# Designing a minibinder against Plasmodium alpha-tubulin N-acetyltransferase

The target was alpha-tubulin N-acetyltransferase from Plasmodium.

Target sequence: MKCVPSNKPPGEIKQLQIKKFTRDDLLFRRLENDVHKISHLSSKDQKLYGVLTSLVNIMDNDYKLYCLTHQNNLIGILKIGTKNLYLYDKKKLHYRSCTCVLDFYIMKDFQKRGLGIELFNCMLRDNTISPSNLCYDNPSYKMQNFLKKYFAPCNLIKQPNNFVTFDNYFV

Starting binder: SKKKKEIEELLEELDEMEEEAEGEDGGDMTPQERKELLNFLRQFKKMLKEMLDEEDDDDDDKDLRFFDFN

Here is the predicted structure of the unmutated complex.
Amino acid sequence: MKCVPSNKPPGEIKQLQIKKFTRDDLLFRRLENDVHKISHLSSKDQKLYGVLTSLVNIMDNDYKLYCLTHQNNLIGILKIGTKNLYLYDKKKLHYRSCTCVLDFYIMKDFQKRGLGIELFNCMLRDNTISPSNLCYDNPSYKMQNFLKKYFAPCNLIKQPNNFVTFDNYFV
Amino acid sequence: SKKKKEIEELLEELDEMEEEAEGEDGGDMTPQERKELLNFLRQFKKMLKEMLDEEDDDDDDKDLRFFDFN
Repeated sequence: MKCVPSNKPPGEIKQLQIKKFTRDDLLFRRLENDVHKISHLSSKDQKLYGVLTSLVNIMDNDYKLYCLTHQNNLIGILKIGTKNLYLYDKKKLHYRSCTCVLDFYIMKDFQKRGLGIELFNCMLRDNTISPSNLCYDNPSYKMQNFLKKYFAPCNLIKQPNNFVTFDNYFV
Repeated sequence: SKKKKEIEELLEELDEMEEEAEGEDGGDMTPQERKELLNFLRQFKKMLKEMLDEEDDDDDDKDLRFFDFN
């Protein structure tokens, strides 16, 4: 699926494209160096230990990787996948197959331009899913603020396994 | 405090869940599901014990909350 940012025609940012990649895409292997580079930048900018995303990681786990490019250069990624998780809702423990946000990063020079929400919305449309029906894997403070900004009102609940859900996940 | 009592009661409930998962009640649970449950319960108890060991913090922390304990 290919999404084009529909509400952002800035003169300085041209040829923005969003493409989804899975392990079945023939061109996916050509992204290895680009994904490696942006994942290291993400780790540096977020002060993470290690990298969250690699082509091996995506292939071994059958994740989906949404890639935002500017003039054919990879400037943003959004990784999702399905995980079986225990989640607690104040009443009981649930075990279920959950769609999870596993990595989300926009290169520093392209941040604060509304590109994150365009990438995220493309993923939501492609999966026909609400942000309140996702599980977020140990989201950074930036990610938490992003969710509160664009999907207010939202109350986020930290689970013991460091996944985060909206407080209405089980509604 | 009331919050400490609620946390202690939940810890007891988690202990009961752990005993059930380790006991004869494995008929509907695969070995992998049991392993994942026990790991989750361990993380959950660890989180709750850390909450008990923190000073009662009345600061309005904008960070995530596990439950609506405030």

All structures and binding effects described here were inferred by computation, and none was measured.

## The binder's C-terminal loop and second helix

Trial 1 put valine in place of Phe66 and tyrosine in place of Phe67 in the binder's C-terminal loop, and the modelled interaction got weaker. Phe66 had rested against target Tyr88, Gln159 and Pro160, whereas the smaller valine met only Lys158. Phe67 had lain against target Tyr88 and Lys90, but the tyrosine merely grazed the surface, and binder Leu64 lost target Gln144. Removing the ring at 66 may have unseated its neighbours, though the two changes were not separated.

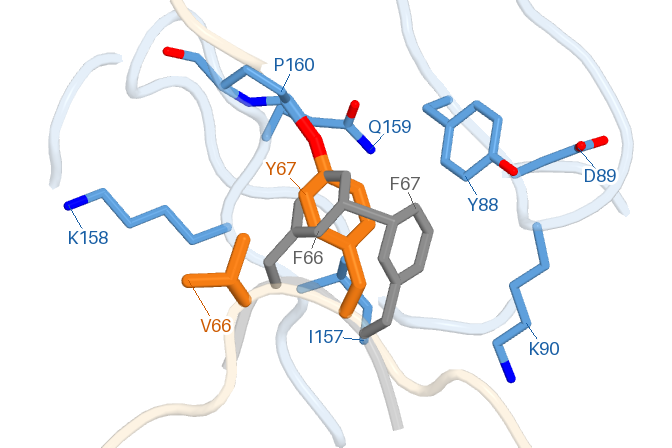
Valine in place of Phe66 and tyrosine in place of Phe67, with old side chains gray, new ones orange and target residues, including Tyr88, Lys158 and Pro160, blue. Dashes in these pictures mark polar contacts in a single prediction; the text counts only contacts that most of the models share.

In trial 2, glutamine in place of Glu33, on the binder's second helix, left predicted binding about the same, and the change was not kept. Glutamine still leaned on target Tyr95, although a backbone hydrogen bond to target Tyr86 disappeared. Neither that bond nor the negative charge seemed essential.

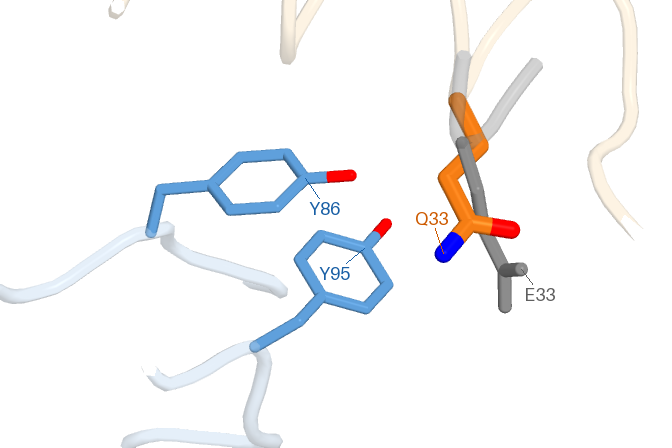
Glutamine in place of Glu33, beside target Tyr86 and Tyr95.

Methionine in place of Phe66, together with glutamate in place of Asp68, gave a predicted loss in trial 3. The methionine only brushed target Lys158 and recovered none of the ring's contacts with Tyr88, Gln159 and Pro160. Binder position 68 gave up just a glancing contact with target Lys90. The missing ring was therefore the likelier cause, since a flexible chain offers no broad, flat face to a tyrosine or proline.

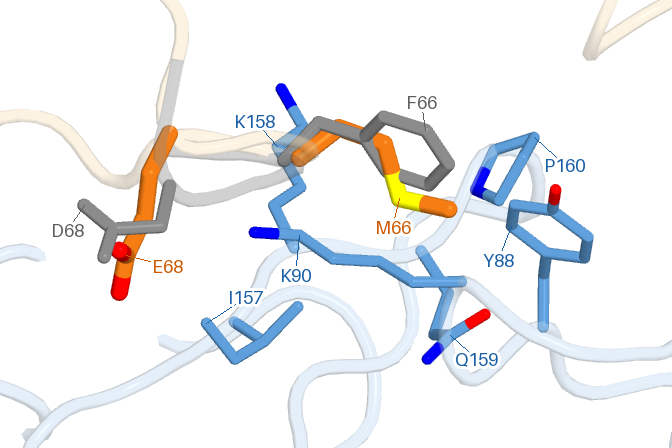
Methionine in place of Phe66 and glutamate in place of Asp68, near target Tyr88, Lys90, Lys158 and Pro160.

The binder of trial 4, with asparagine in place of Phe67, was expected to be a weaker one. The small polar side chain found no lasting partner, where the ring had touched target Tyr88 and Lys90. The binder also shifted, its Leu64 leaving target Gln144 and its Phe66 leaving target Gln159 and Pro160. This suggested that the ring at 67 helped to seat the surrounding loop.

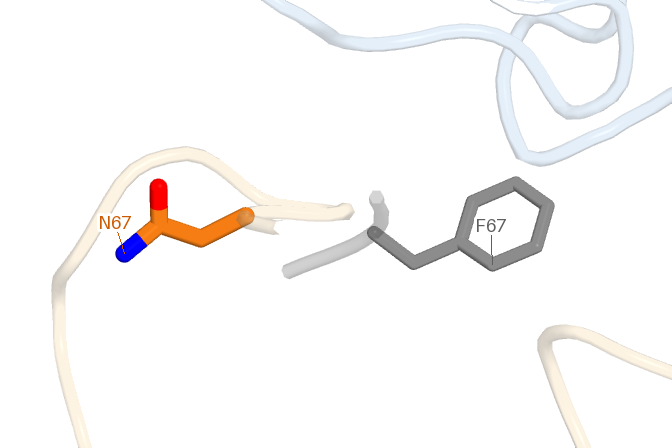
Asparagine in place of Phe67, with the old binder laid onto the new pose.

## The helices against the target's tyrosines and Pro160

Trial 5 combined serine in place of Glu33 with valine in place of Leu37, and the predicted loss was large. Both original binder residues had engaged target Tyr86, and Glu33 had also covered Tyr95. The variant could not be placed on the target with confidence, so its contacts were unknown. Shortening side chains on successive helical turns plausibly removed too much packing, and both replacements favor a helix less, but neither could be blamed alone.

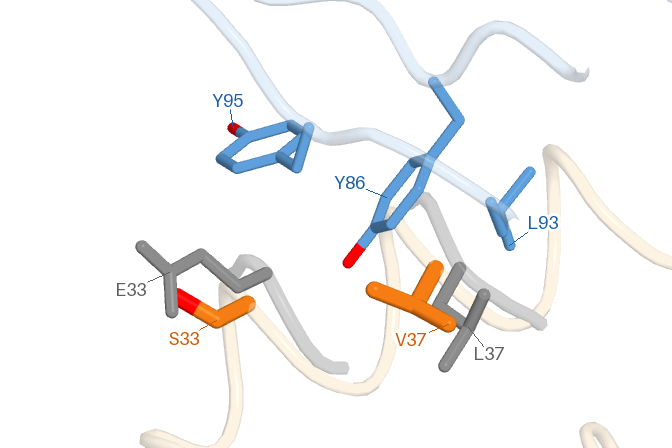
Serine in place of Glu33 and valine in place of Leu37, laid onto the earlier design's pose beside target Tyr86, Leu93 and Tyr95.

With methionine in place of Leu10, on the binder's first helix, the modelled interaction got weaker in trial 6. Both side chains sat against target Tyr88, so the contacts did not explain the difference.

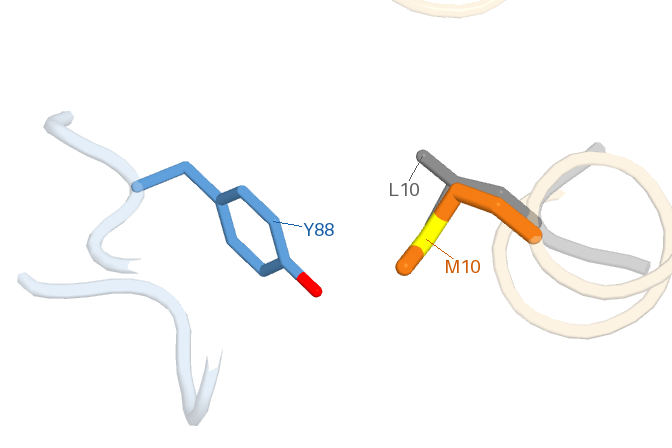
Methionine in place of Leu10, next to target Tyr88.

Trial 7 introduced leucine in place of Gln43 and tyrosine in place of Lys62, with no appreciable effect on predicted binding. Gln43, on the second helix, had touched target Pro160 and Asn161, and leucine kept only the proline, a natural partner for a nonpolar side chain. Neither residue at loop position 62 engaged the target consistently. The starting sequence remained the best design so far.

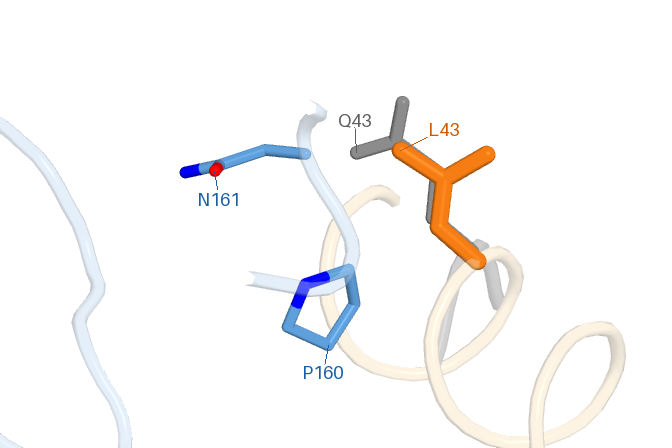
Leucine in place of Gln43, beside target Pro160 and Asn161.

Isoleucine in place of Leu10 brought a predicted loss in trial 8. Isoleucine scarcely reached target Tyr88. Although binder Phe67 picked up target Ile157, binder Glu33 lost its backbone hydrogen bond to target Tyr86, and binder Phe66 parted from target Gln159. Taken with the methionine result, this suggested that position 10 depended on leucine's particular shape as well as its hydrophobicity.

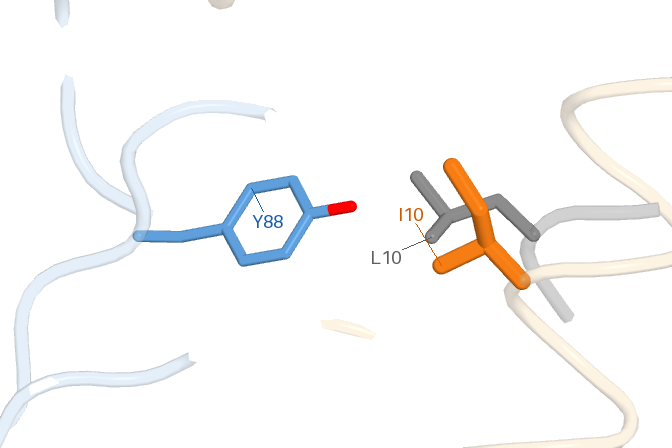
Isoleucine in place of Leu10, next to target Tyr88.

## Around target Tyr86, Tyr88 and Tyr95

Trial 9 put leucine in place of Gly26 and tyrosine in place of Phe67, and the result was expected to be a stronger binder. Tyr67 kept the ring's contacts with target Tyr88 and Lys90, added Asp89 and Ile157, and formed a hydrogen bond to the backbone of Tyr88. Elsewhere, binder Met17 met target Leu93 and binder Lys62 met target Tyr141, while binder Phe66 lost target Gln159.

Tyrosine offers a hydroxyl without giving up the ring, which made it the likelier contributor. Its poor seating in trial 1 may have reflected the absence of Phe66. Position 26 had no lasting target contact before or after, but replacing a glycine could have restrained that binder loop, so the credit could not be assigned. Both changes were carried into the new best design so far.

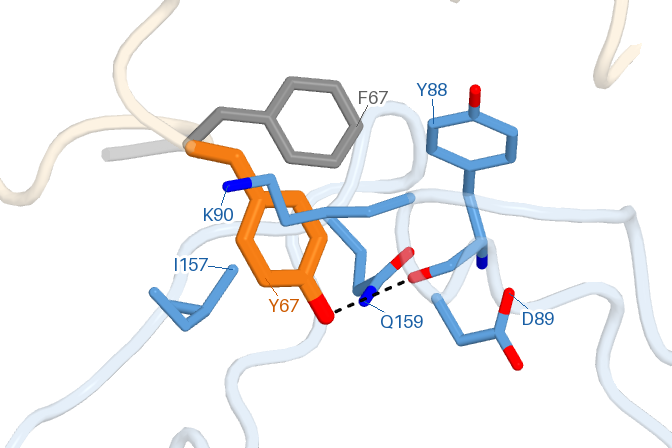
Tyrosine in place of Phe67, among target Tyr88, Asp89, Lys90, Ile157 and Gln159.

On that background, aspartate in place of Glu36 gave a predicted gain in trial 10. The shorter acid preserved both the packing against target Tyr86 and Tyr95 and the hydrogen bond to Tyr95. The differences lay elsewhere along the helix. Binder Glu33 now rested against target Tyr86 and exchanged its backbone hydrogen bond for a side-chain one, and binder Phe44 reached target Leu93. Making the same bond with one methylene fewer may have let the helix settle closer. Asp36 joined Leu26 and Tyr67 in the best design so far.

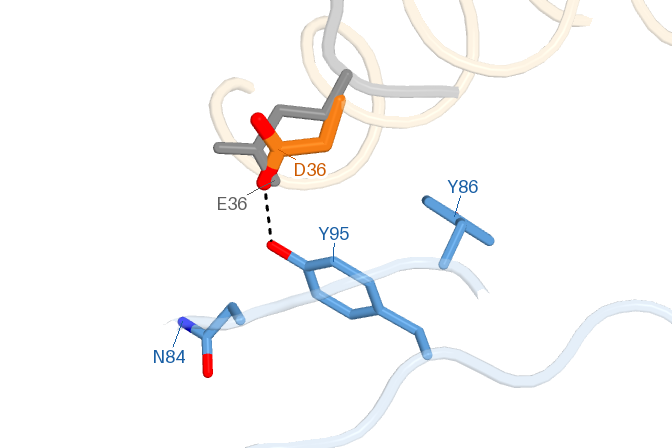
Aspartate in place of Glu36, beside target Asn84, Tyr86 and Tyr95.

In trial 11, glutamine in place of Glu33 and leucine in place of Asp63 left the modelled interaction essentially unchanged. The amide reproduced glutamate's hydrogen bond to target Tyr86 and its packing against Tyr86 and Tyr95. Binder Asp63, hydrogen-bonded to target Tyr141 at the start, had no persistent contact by this stage. Leucine did reach that tyrosine, but with no evident net benefit, and neither change was kept.

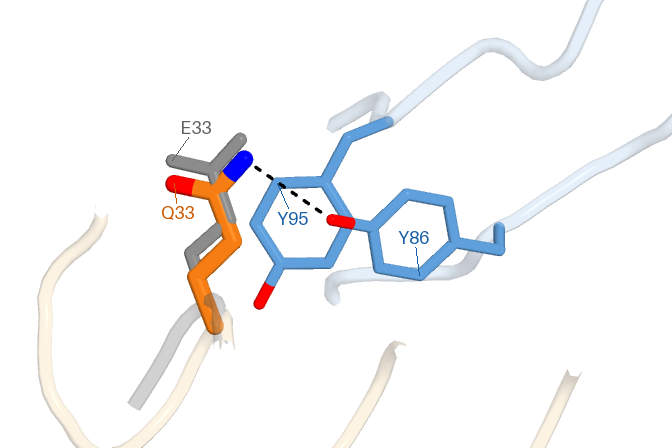
Glutamine in place of Glu33, with target Tyr86 and Tyr95.

## Along the helices and the loop by target Lys158

Arginine in place of Met47, on the second helix, made the modelled interaction weaker in trial 12. Methionine had offered a nonpolar surface to target Pro160, whereas arginine brought a positive charge close to target Lys158. The binder moved, its Phe44 losing target Leu93 and its Phe66 losing target Tyr88. Charge repulsion and lost packing probably both contributed.

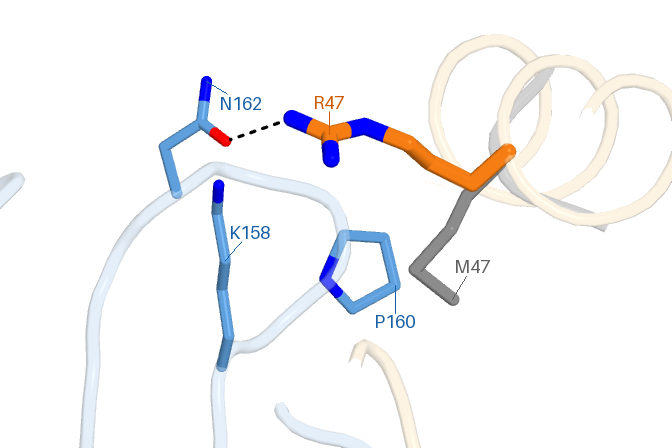
Arginine in place of Met47, near target Lys158, Pro160 and Asn162.

Trial 13 paired threonine in place of Lys3 with glutamine in place of Glu33, and predicted binding held level. Position 3, early in the first helix, made no sustained contact with either side chain, and glutamine again matched glutamate against target Tyr86 and Tyr95. The best design so far stayed as it was.

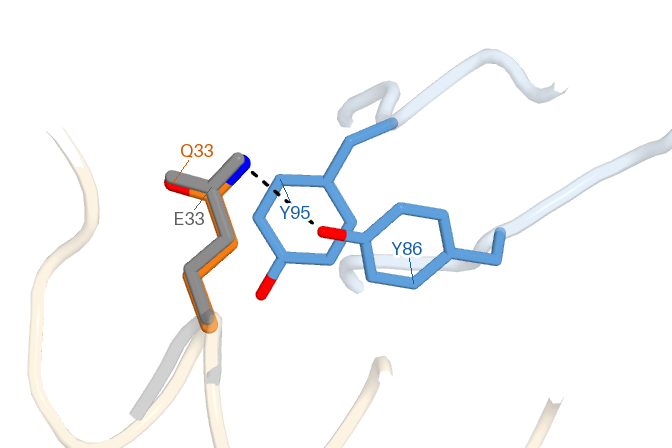
Glutamine in place of Glu33, alongside target Tyr86 and Tyr95.

Lysine in place of Glu8, with glutamine in place of Glu33, produced neither a predicted gain nor a loss in trial 14. The charge reversal fell on a first-helix position outside the interface, and binder Gln33 retained the hydrogen bond and packing at the target's tyrosines. These changes were not carried forward.

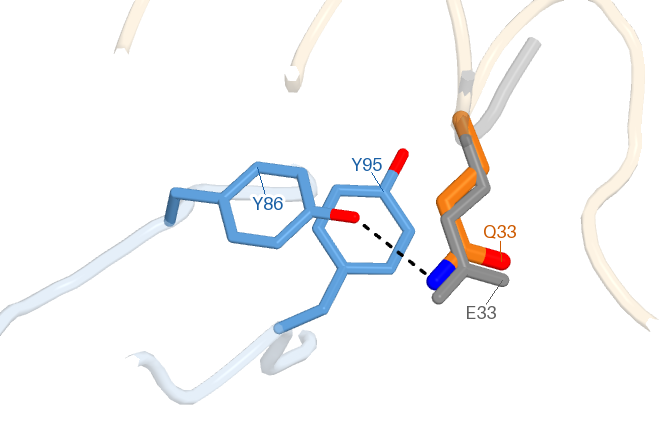
Glutamine in place of Glu33, shown with target Tyr86 and Tyr95.

Trial 15 put glutamate in place of Gln43 and proline in place of Tyr67, and the variant was expected to be a weaker binder. Glutamate only skimmed target Pro160 and lost Asn161. Proline, which has no aromatic ring or hydroxyl and constrains the backbone, kept none of the tyrosine's contacts. Binder Glu33 also lost its hydrogen bond to target Tyr86, and binder Phe44 and Phe66 came away from target Leu93 and Tyr88, respectively. The loss at 67 recalled trial 4, though the new charge at 43 may have shared the cost.

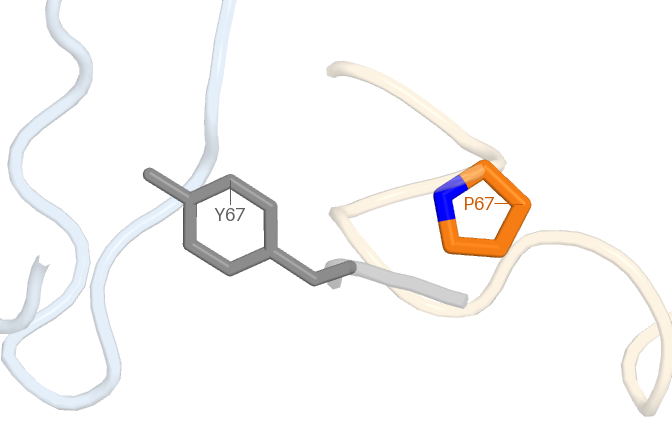
Proline in place of Tyr67, with the old binder laid onto the new pose.

## The interface as a whole

The best design overall came from trial 10, with leucine in place of Gly26, aspartate in place of Glu36 and tyrosine in place of Phe67. It was expected to be a far stronger binder than the starting design, and its interface was predicted with confidence.

Final binder: SKKKKEIEELLEELDEMEEEAEGEDLGDMTPQERKDLLNFLRQFKKMLKEMLDEEDDDDDDKDLRFYDFN

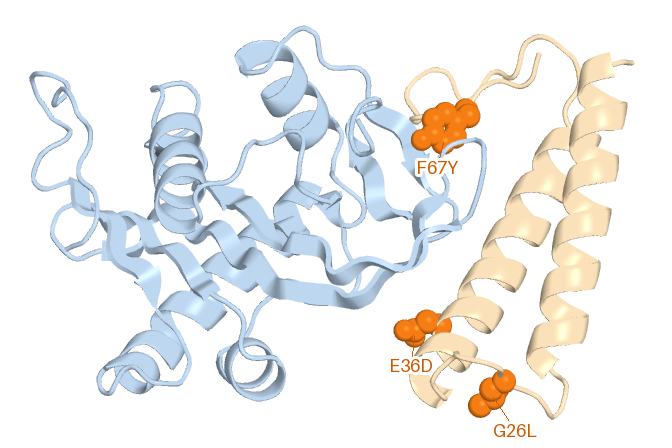
The whole final complex, with the target pale blue, the binder pale orange and the side chains that differ from the start as orange spheres.

The predictions favored aromatic and nonpolar side chains across target Tyr86, Tyr88, Leu93 and Pro160. In the binder's loop, that meant phenylalanine at 66 beside a ring at 67, with tyrosine there adding a hydrogen bond to the target backbone. On the helices, they favored leucine at 10, methionine at 47 and the shorter acid, aspartate, at 36. Position 33 accepted either glutamate or glutamine, both long and polar, and position 43 appeared to tolerate leucine.

Binder Met17, Phe40, Phe44 and Leu64 supplied further packing, and the backbone of Arg65 paired with that of target Lys158, but none of these was varied. The predictions argued against removing either loop ring, swapping Leu10 for methionine or isoleucine, shortening positions 33 and 37 together, or placing a positive charge at 47 beside target Lys158.